Scientist: The target is the DNA starvation/stationary phase protection protein from a Chloroflexota bacterium.

Target sequence: MTADARAKVASALQKSLVHVLDLSLQAKQAHWNIYGPNFRSLHLQLDEVVNDARAYADLLAERMLALGVPAAAQAGDIARDSDLPPLPDGELRDEEVVRLMIERLSQAAAVARRAMDEVEDDLASQDILIDVVKGLEKHLWMFQAQQQR

Starting minibinder: DRERIERILAEIARLQEELAAIVAEEARAAEQAEAEMARLEAESGDKKSPSFRFRRPTIRFAYPQRELDFLRQKYRIKHRIRELLEELAELLQ

This is the structural model for those sequences.
């Protein structure tokens, strides 16, 4: 694979990386600020999203390094390059957290699906992105099943 | 080596058959998912009910997961065919 091809693949991986990292930060903030009748189950579920999103980030970043491209994952990189809308300030009602997480999981999954098309000539990167999409869409489904309205 | 070329061609043919089978299974799975959603919508008198709200996202989740599994299989087969075609091209030069 040429240096130009490696850079294009790594650029697609980098975009997914900043989105799953932003997702982990937002899931953790929701975990701290959630209240309501479904507090305990959602409190624990949000931490599962945090842990899985961090595992996805590790897969993406390590593939970038295998391609010879450093990962860029400082707070400034995430804030600049993630398209996820920020959470509202303050305490979050449990029904609203479900809605907010559905939106963010859907957007992160869409970014990763788009990245799959950009890396189709690199089987290893495609495999990683497929696993990331499967995980994100499973979390999306679990939140959608809790949607009350 | 003629014997080696023949083995490569036979393996490519087997992989092409496997790819066609996966594409056919993918088409059937898509039709099944569509039919399941249509049955749910036809059977549901109250689309706000908890049963409908749970079943609908579950059906919508199941096929995209299978779609990703089909995609993984197709990528691996296409990659293997490409490798064999490159090997064949080297042998024929």
């Amino acid at each position: 694979m040429t240096a130009d091809a490696r850079a294009k693949v790594a650029s697609a991986l980098q975009k997914s990386l900043v989105h799953v990292l932003d997702l982990s930060l937002q899931a953790k903030q929701a975990h701290w600020n959630i209240y309501g009748p479904n507090f305990r189950s959602l409190h624990l579920q949000l931490d599962e999203v945090v842990n899985d999103a961090r595992a996805y980030a590790d897969l993406l970043a390590e593939r970038m390094l295998a391609l010879g491209v450093p990962a860029a994952a400082q707070a400034g990189d995430i804030a600049r390059d993630s398209d996820l809308p920020p959470l509202p300030d303050g305490e979050l009602r449990d029904e609203e957290v479900v809605r907010l997480m559905i939106e963010r999981l859907s957007q992160a999954a869409a970014v990763a699906r788009r990245a799959m098309d950009e890396v189709e000539d690199d089987l290893a990167s495609q495999d990683i992105l497929i696993d990331v999409v499967k995980g994100l869409e499973k979390h999306l489904w679990m939140f959608q099943a809790q949607q009350q309205r | 080596d003629r014997e080696r070329i023949e083995r490569i061609l036979a393996e490519i043919a087997r992989l092409q058959e496997e790819l066609a089978a996966i594409v056919a299974e993918e088409a059937r799975a898509a039709e099944q998912a569509e039919a399941e959603m249509a049955r749910l919508e036809a059977e549901s008198g109250d689309k706000k009910s908890p049963s409908f709200r749970f079943r609908r996202p579950t059906i919508r989740f199941a096929y995209p997961q299978r779609e990703l599994d089909f995609l993984r299989q197709k990528y691996r087969i296409k990659h293997r065919i490409r490798e064999l075609l490159e090997e064949l091209a080297e042998l024929l030069q």

Colleague: The structures and the direction of every change in binding are computed predictions, unconfirmed by measurement.

Scientist: The first round changes the binder's T to N at position 58, P to Y at 64 and R to Y at 72. What do the original residues touch?

Colleague: On the target, T58 hydrogen-bonds to W141, P64 grazes R113 and E137, and R72 forms salt bridges with D127 and D131 while resting on I130 near K134. The variant ranks lower. N58 keeps the hydrogen bond and Y64 adds little, but Y72 gives up the salt bridges, a plausible cost. Binder residues R53 and Q65 also lose contacts, so blame is hard to assign.

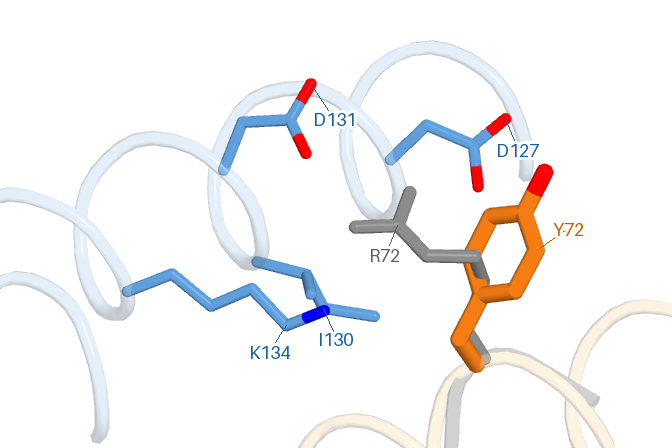
R to Y at position 72 beside D127, I130, D131 and K134, with the old side chain gray, the new one orange and target residues blue. In every panel, a dashed line is a polar contact in that particular model; the text counts only contacts that most of the models share.

Scientist: What about R to K at position 53, R to A at 72 and R to K at 76?

Colleague: R53 hydrogen-bonds to the target's Q148 backbone, R72 pairs with the aspartates, and R76 lies against L123 and pairs with D127. Predicted binding is greatly reduced. No reliable bound arrangement emerges, so I can only suspect weakened charge pairing around D127.

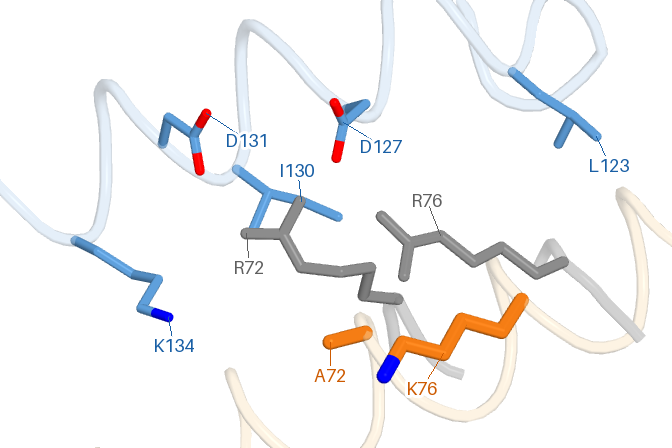
R to A at position 72 and R to K at 76, with target residues L123, D127, I130, D131 and K134.

Scientist: And L to F at position 68?

Colleague: L68, on the binder's second helix, nestles among the target's R113, M116, V133 and K134. The mutation is computed to be highly unfavorable. F68 reaches I130 but leaves M116, and the binder's T58 and Q65 lose their hydrogen bonds, although the P57 backbone gains one to W141. The rigid ring probably shifts the helix.

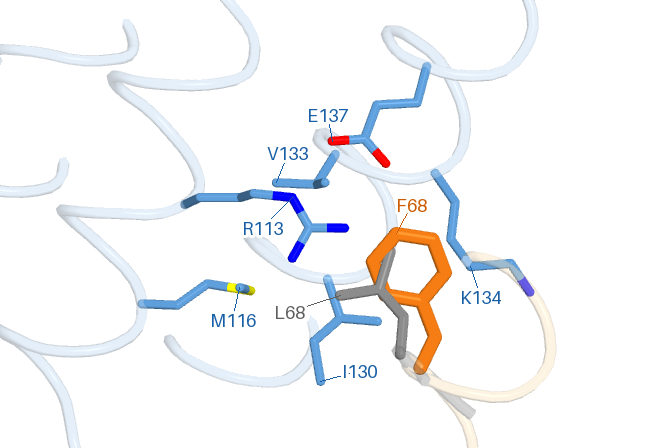
L to F at position 68, among target residues R113, M116, I130, V133, K134 and E137.

Scientist: What does P to R at position 64 do alone?

Colleague: It replaces the proline that only brushes R113 and E137. Predicted binding is greatly improved, and this becomes the working design. R64 forms a salt bridge with E137 and lies along R113, apparently tolerating the like charge. Removing a proline may also steady the helix, but tyrosine did that too, in a variant that ranked lower, so the new charge pair is a likely contributor.

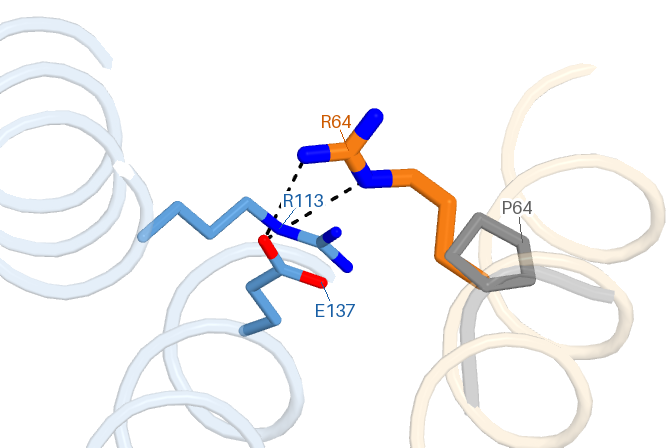
P to R at position 64, with target residues R113 and E137.

Scientist: Next come P to E at position 57, L to M at 68 and H to N at 79.

Colleague: In the working design, P57 touches the target's Q144, L68 sits in its patch around V133, and H79 touches L123. The combination ranks higher, and all three mutations carry forward. E57 adds a hydrogen bond to Q144, M68 trades R113 for I130, and N79 stays against L123. The binder's L71 also meets M116. Flexible methionine may fit better, though this round cannot apportion credit.

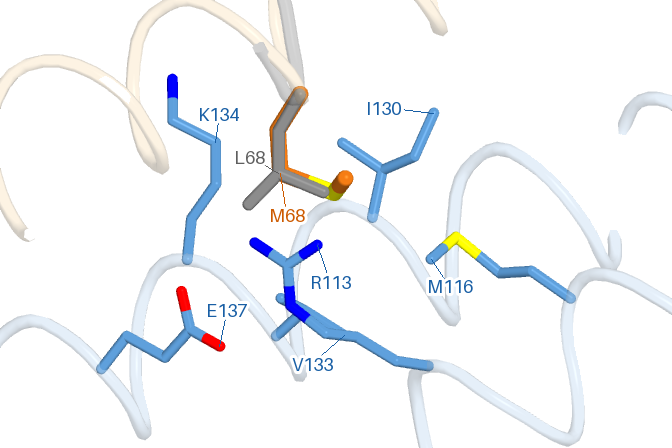
L to M at position 68, among target residues R113, M116, I130, V133, K134 and E137.

Scientist: How about R to Q at position 53?

Colleague: R53 now leans on the target's terminal R149 and hydrogen-bonds to its backbone. Predicted binding is essentially unchanged, so the working design stays. Q53 makes no lasting contact, suggesting that this hold on the tail contributes little.

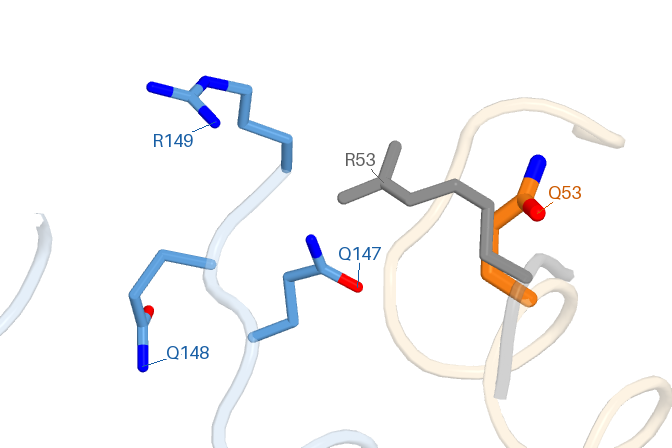
R to Q at position 53, near target residues Q147, Q148 and R149.

Scientist: Suppose R to Q at position 53 comes with R to I at 56 and M to L at 68.

Colleague: R53 holds the tail, R56 has no stable partner, and M68 contacts M116, I130, V133 and K134. This set is predicted to impair binding. Neither Q53 nor I56 engages the target, and L68 swaps I130 back for R113. Since Q53 was neutral alone, leucine is the likeliest cause, though an effect of I56 remains possible.

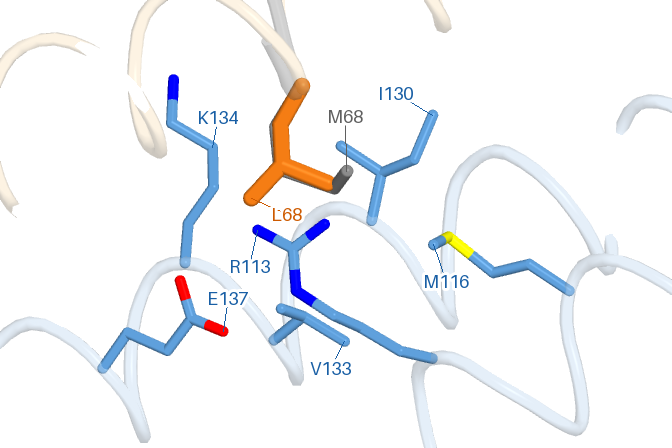
M to L at position 68, with target residues R113, M116, I130, V133, K134 and E137.

Scientist: Then M to I at position 68, by itself?

Colleague: Again the methionine spanning M116, I130, V133 and K134 is replaced. The result ranks lower. I68 touches the same residues, but the binder's Q65 loses its hydrogen bond to the K134 backbone. Branching close to the main chain may disturb how the helix sits.

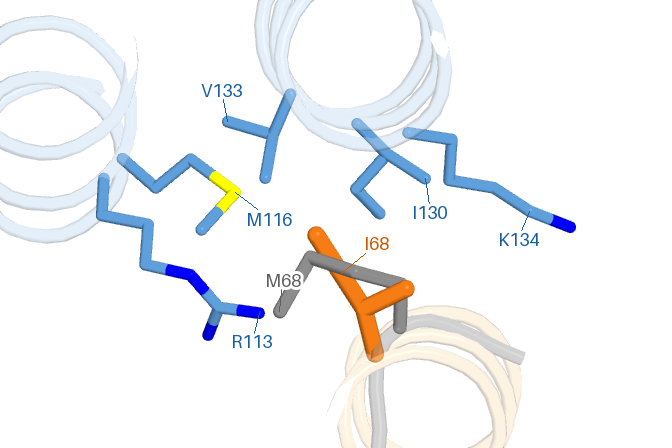
M to I at position 68, with target residues R113, M116, I130, V133 and K134.

Scientist: What happens with E to I at position 57?

Colleague: E57 rests on Q144 and hydrogen-bonds to it. The variant ranks about level, and glutamate stays. I57 lies against W141, Q144 and A145, so nonpolar contact may make up for the missing hydrogen bond.

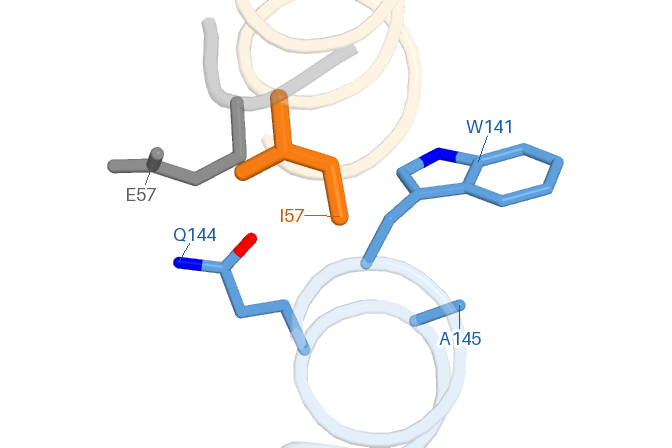
E to I at position 57, beside target residues W141, Q144 and A145.

Scientist: Now take Q to S at position 65, M to F at 68 and L to Y at 71.

Colleague: Q65 holds the K134 backbone, M68 fills its patch, and L71 touches M116. Together these mutations are computed to be strongly unfavorable. S65 loses touch with the target, F68 adds R113, and Y71 hydrogen-bonds to D117 and Q126. Despite other new hydrogen bonds, the binder's D69 parts from K134, Y75 from I130 and N79 from L123. The rings may displace the helix, consistent with F68's earlier result.

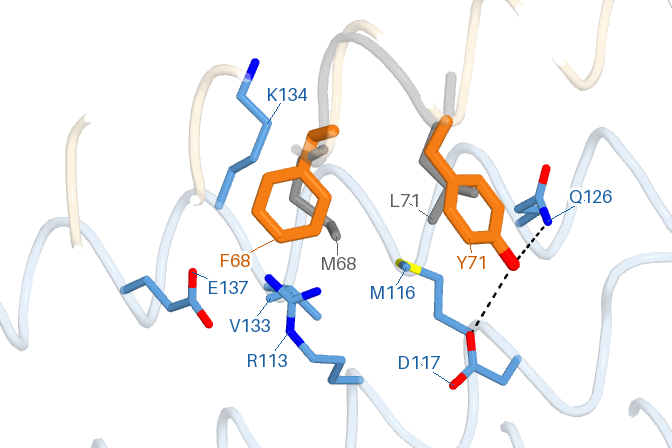
M to F at position 68 and L to Y at 71, with target residues R113, M116, D117, Q126, V133, K134 and E137.

Scientist: And V to N at position 23?

Colleague: V23 is on the binder's first helix, with no persistent target contact. Predicted binding holds steady, and the mutation is not kept. N23 stays clear too. The binder's R82 gains a hydrogen bond to the D121 backbone, with no evident benefit.

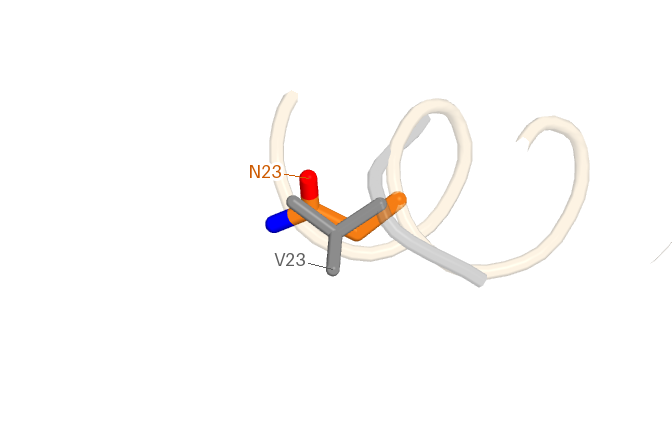
V to N at position 23, with no target residue close enough to draw.

Scientist: What about R to I at position 72?

Colleague: R72 still pairs with D127 and D131 and covers I130. Predicted binding is reduced. I72 touches D127 and I130 but cannot form salt bridges. This lone mutation suggests that the charge matters, as the tyrosine and alanine variants hinted.

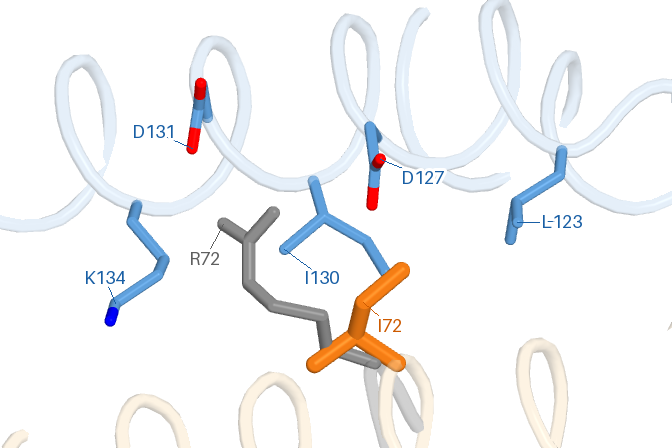
R to I at position 72, with target residues L123, D127, I130, D131 and K134.

Scientist: How do M to S at position 68, R to L at 72 and R to K at 82 fare?

Colleague: M68 supplies nonpolar contact, R72 pairs with the aspartates, and R82 now only skims D121. The trio ranks lower. S68 hydrogen-bonds to R113 and touches K134 but abandons M116, I130 and V133, while L72 loses the salt bridges. K82 pairs with D121, which apparently cannot compensate.

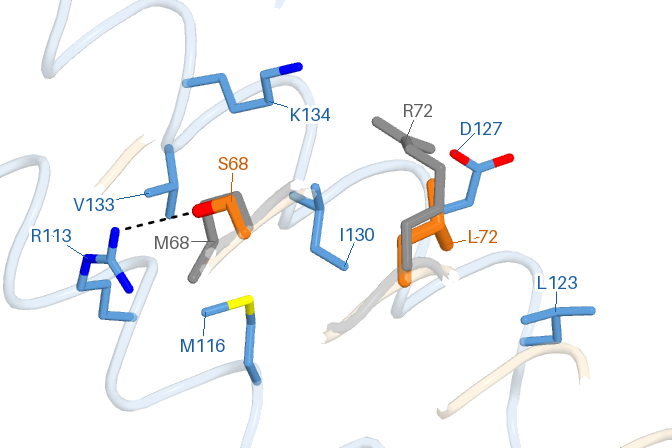
M to S at position 68 and R to L at 72, with target residues R113, M116, L123, D127, I130, V133 and K134.

Scientist: Consider Q to Y at position 65, E to W at 67 and D to K at 69.

Colleague: Q65 hydrogen-bonds to the K134 backbone, while E67 and D69 form salt bridges with R113 and K134, respectively. This is predicted to impair binding severely. The variant has no trustworthy placement, so its contacts are unknown. Losing the acids and putting lysine near K134 could explain it, as could the added bulk.

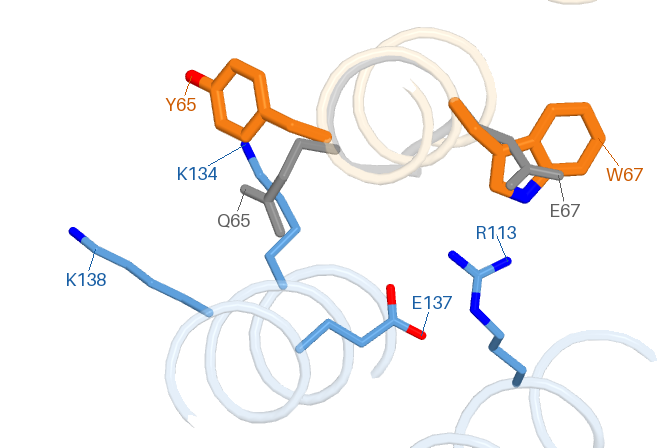
E to W at position 67 and Q to Y at 65, laid onto the earlier design's pose, with target residues R113, K134, E137 and K138.

Scientist: And K to L at position 47?

Colleague: K47 lies in a binder loop without a regular target partner. Predicted binding is about the same, and lysine stays. L47 also remains unengaged, which probably explains the indifference.

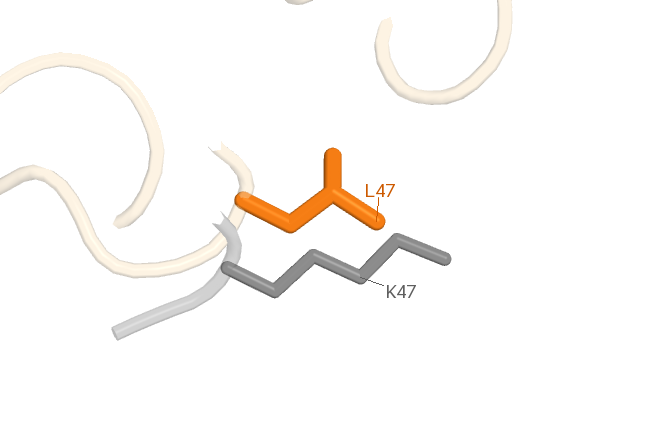
K to L at position 47, with no target residue near enough to show.

Scientist: Which design comes out best overall?

Colleague: The working design carrying E57, R64, M68 and N79. It ranks far higher than the start, with a confidently predicted interface.

Final sequence: DRERIERILAEIARLQEELAAIVAEEARAAEQAEAEMARLEAESGDKKSPSFRFRRETIRFAYRQREMDFLRQKYRIKNRIRELLEELAELLQ

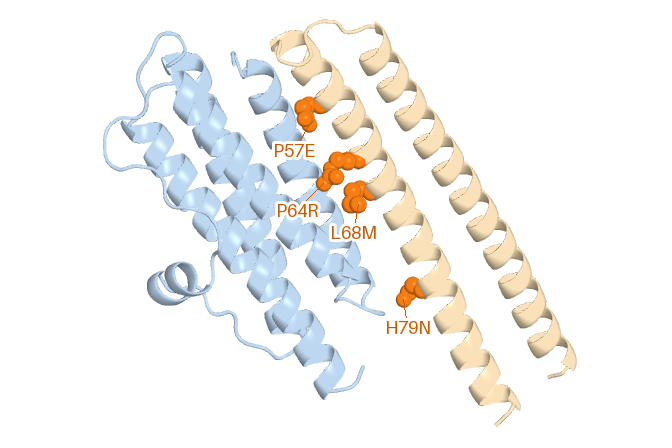
The whole final complex, with the target pale blue, the binder pale orange and side chains that differ from the start as orange spheres.

Scientist: So what does this target want from a binder?

Colleague: The predictions favor a helix with charged side chains around a snug nonpolar center. They prefer arginine at binder position 64, facing the target's E137, and at 72, facing D127 and D131. Between them, flexible methionine at 68 best suits M116, I130 and V133. Q65, E67 and D69 seem worth keeping against K134 and R113, though they were only changed in groups. T58 and F61 meet W141, and Y75 covers I130, but their individual importance is untested. Positions 23, 47, 53 and 57 tolerate the substitutions tried. The predictions argue against aromatic, branched or small residues at 68, an uncharged residue at 72, and trading the central contacts for new ones at the edge.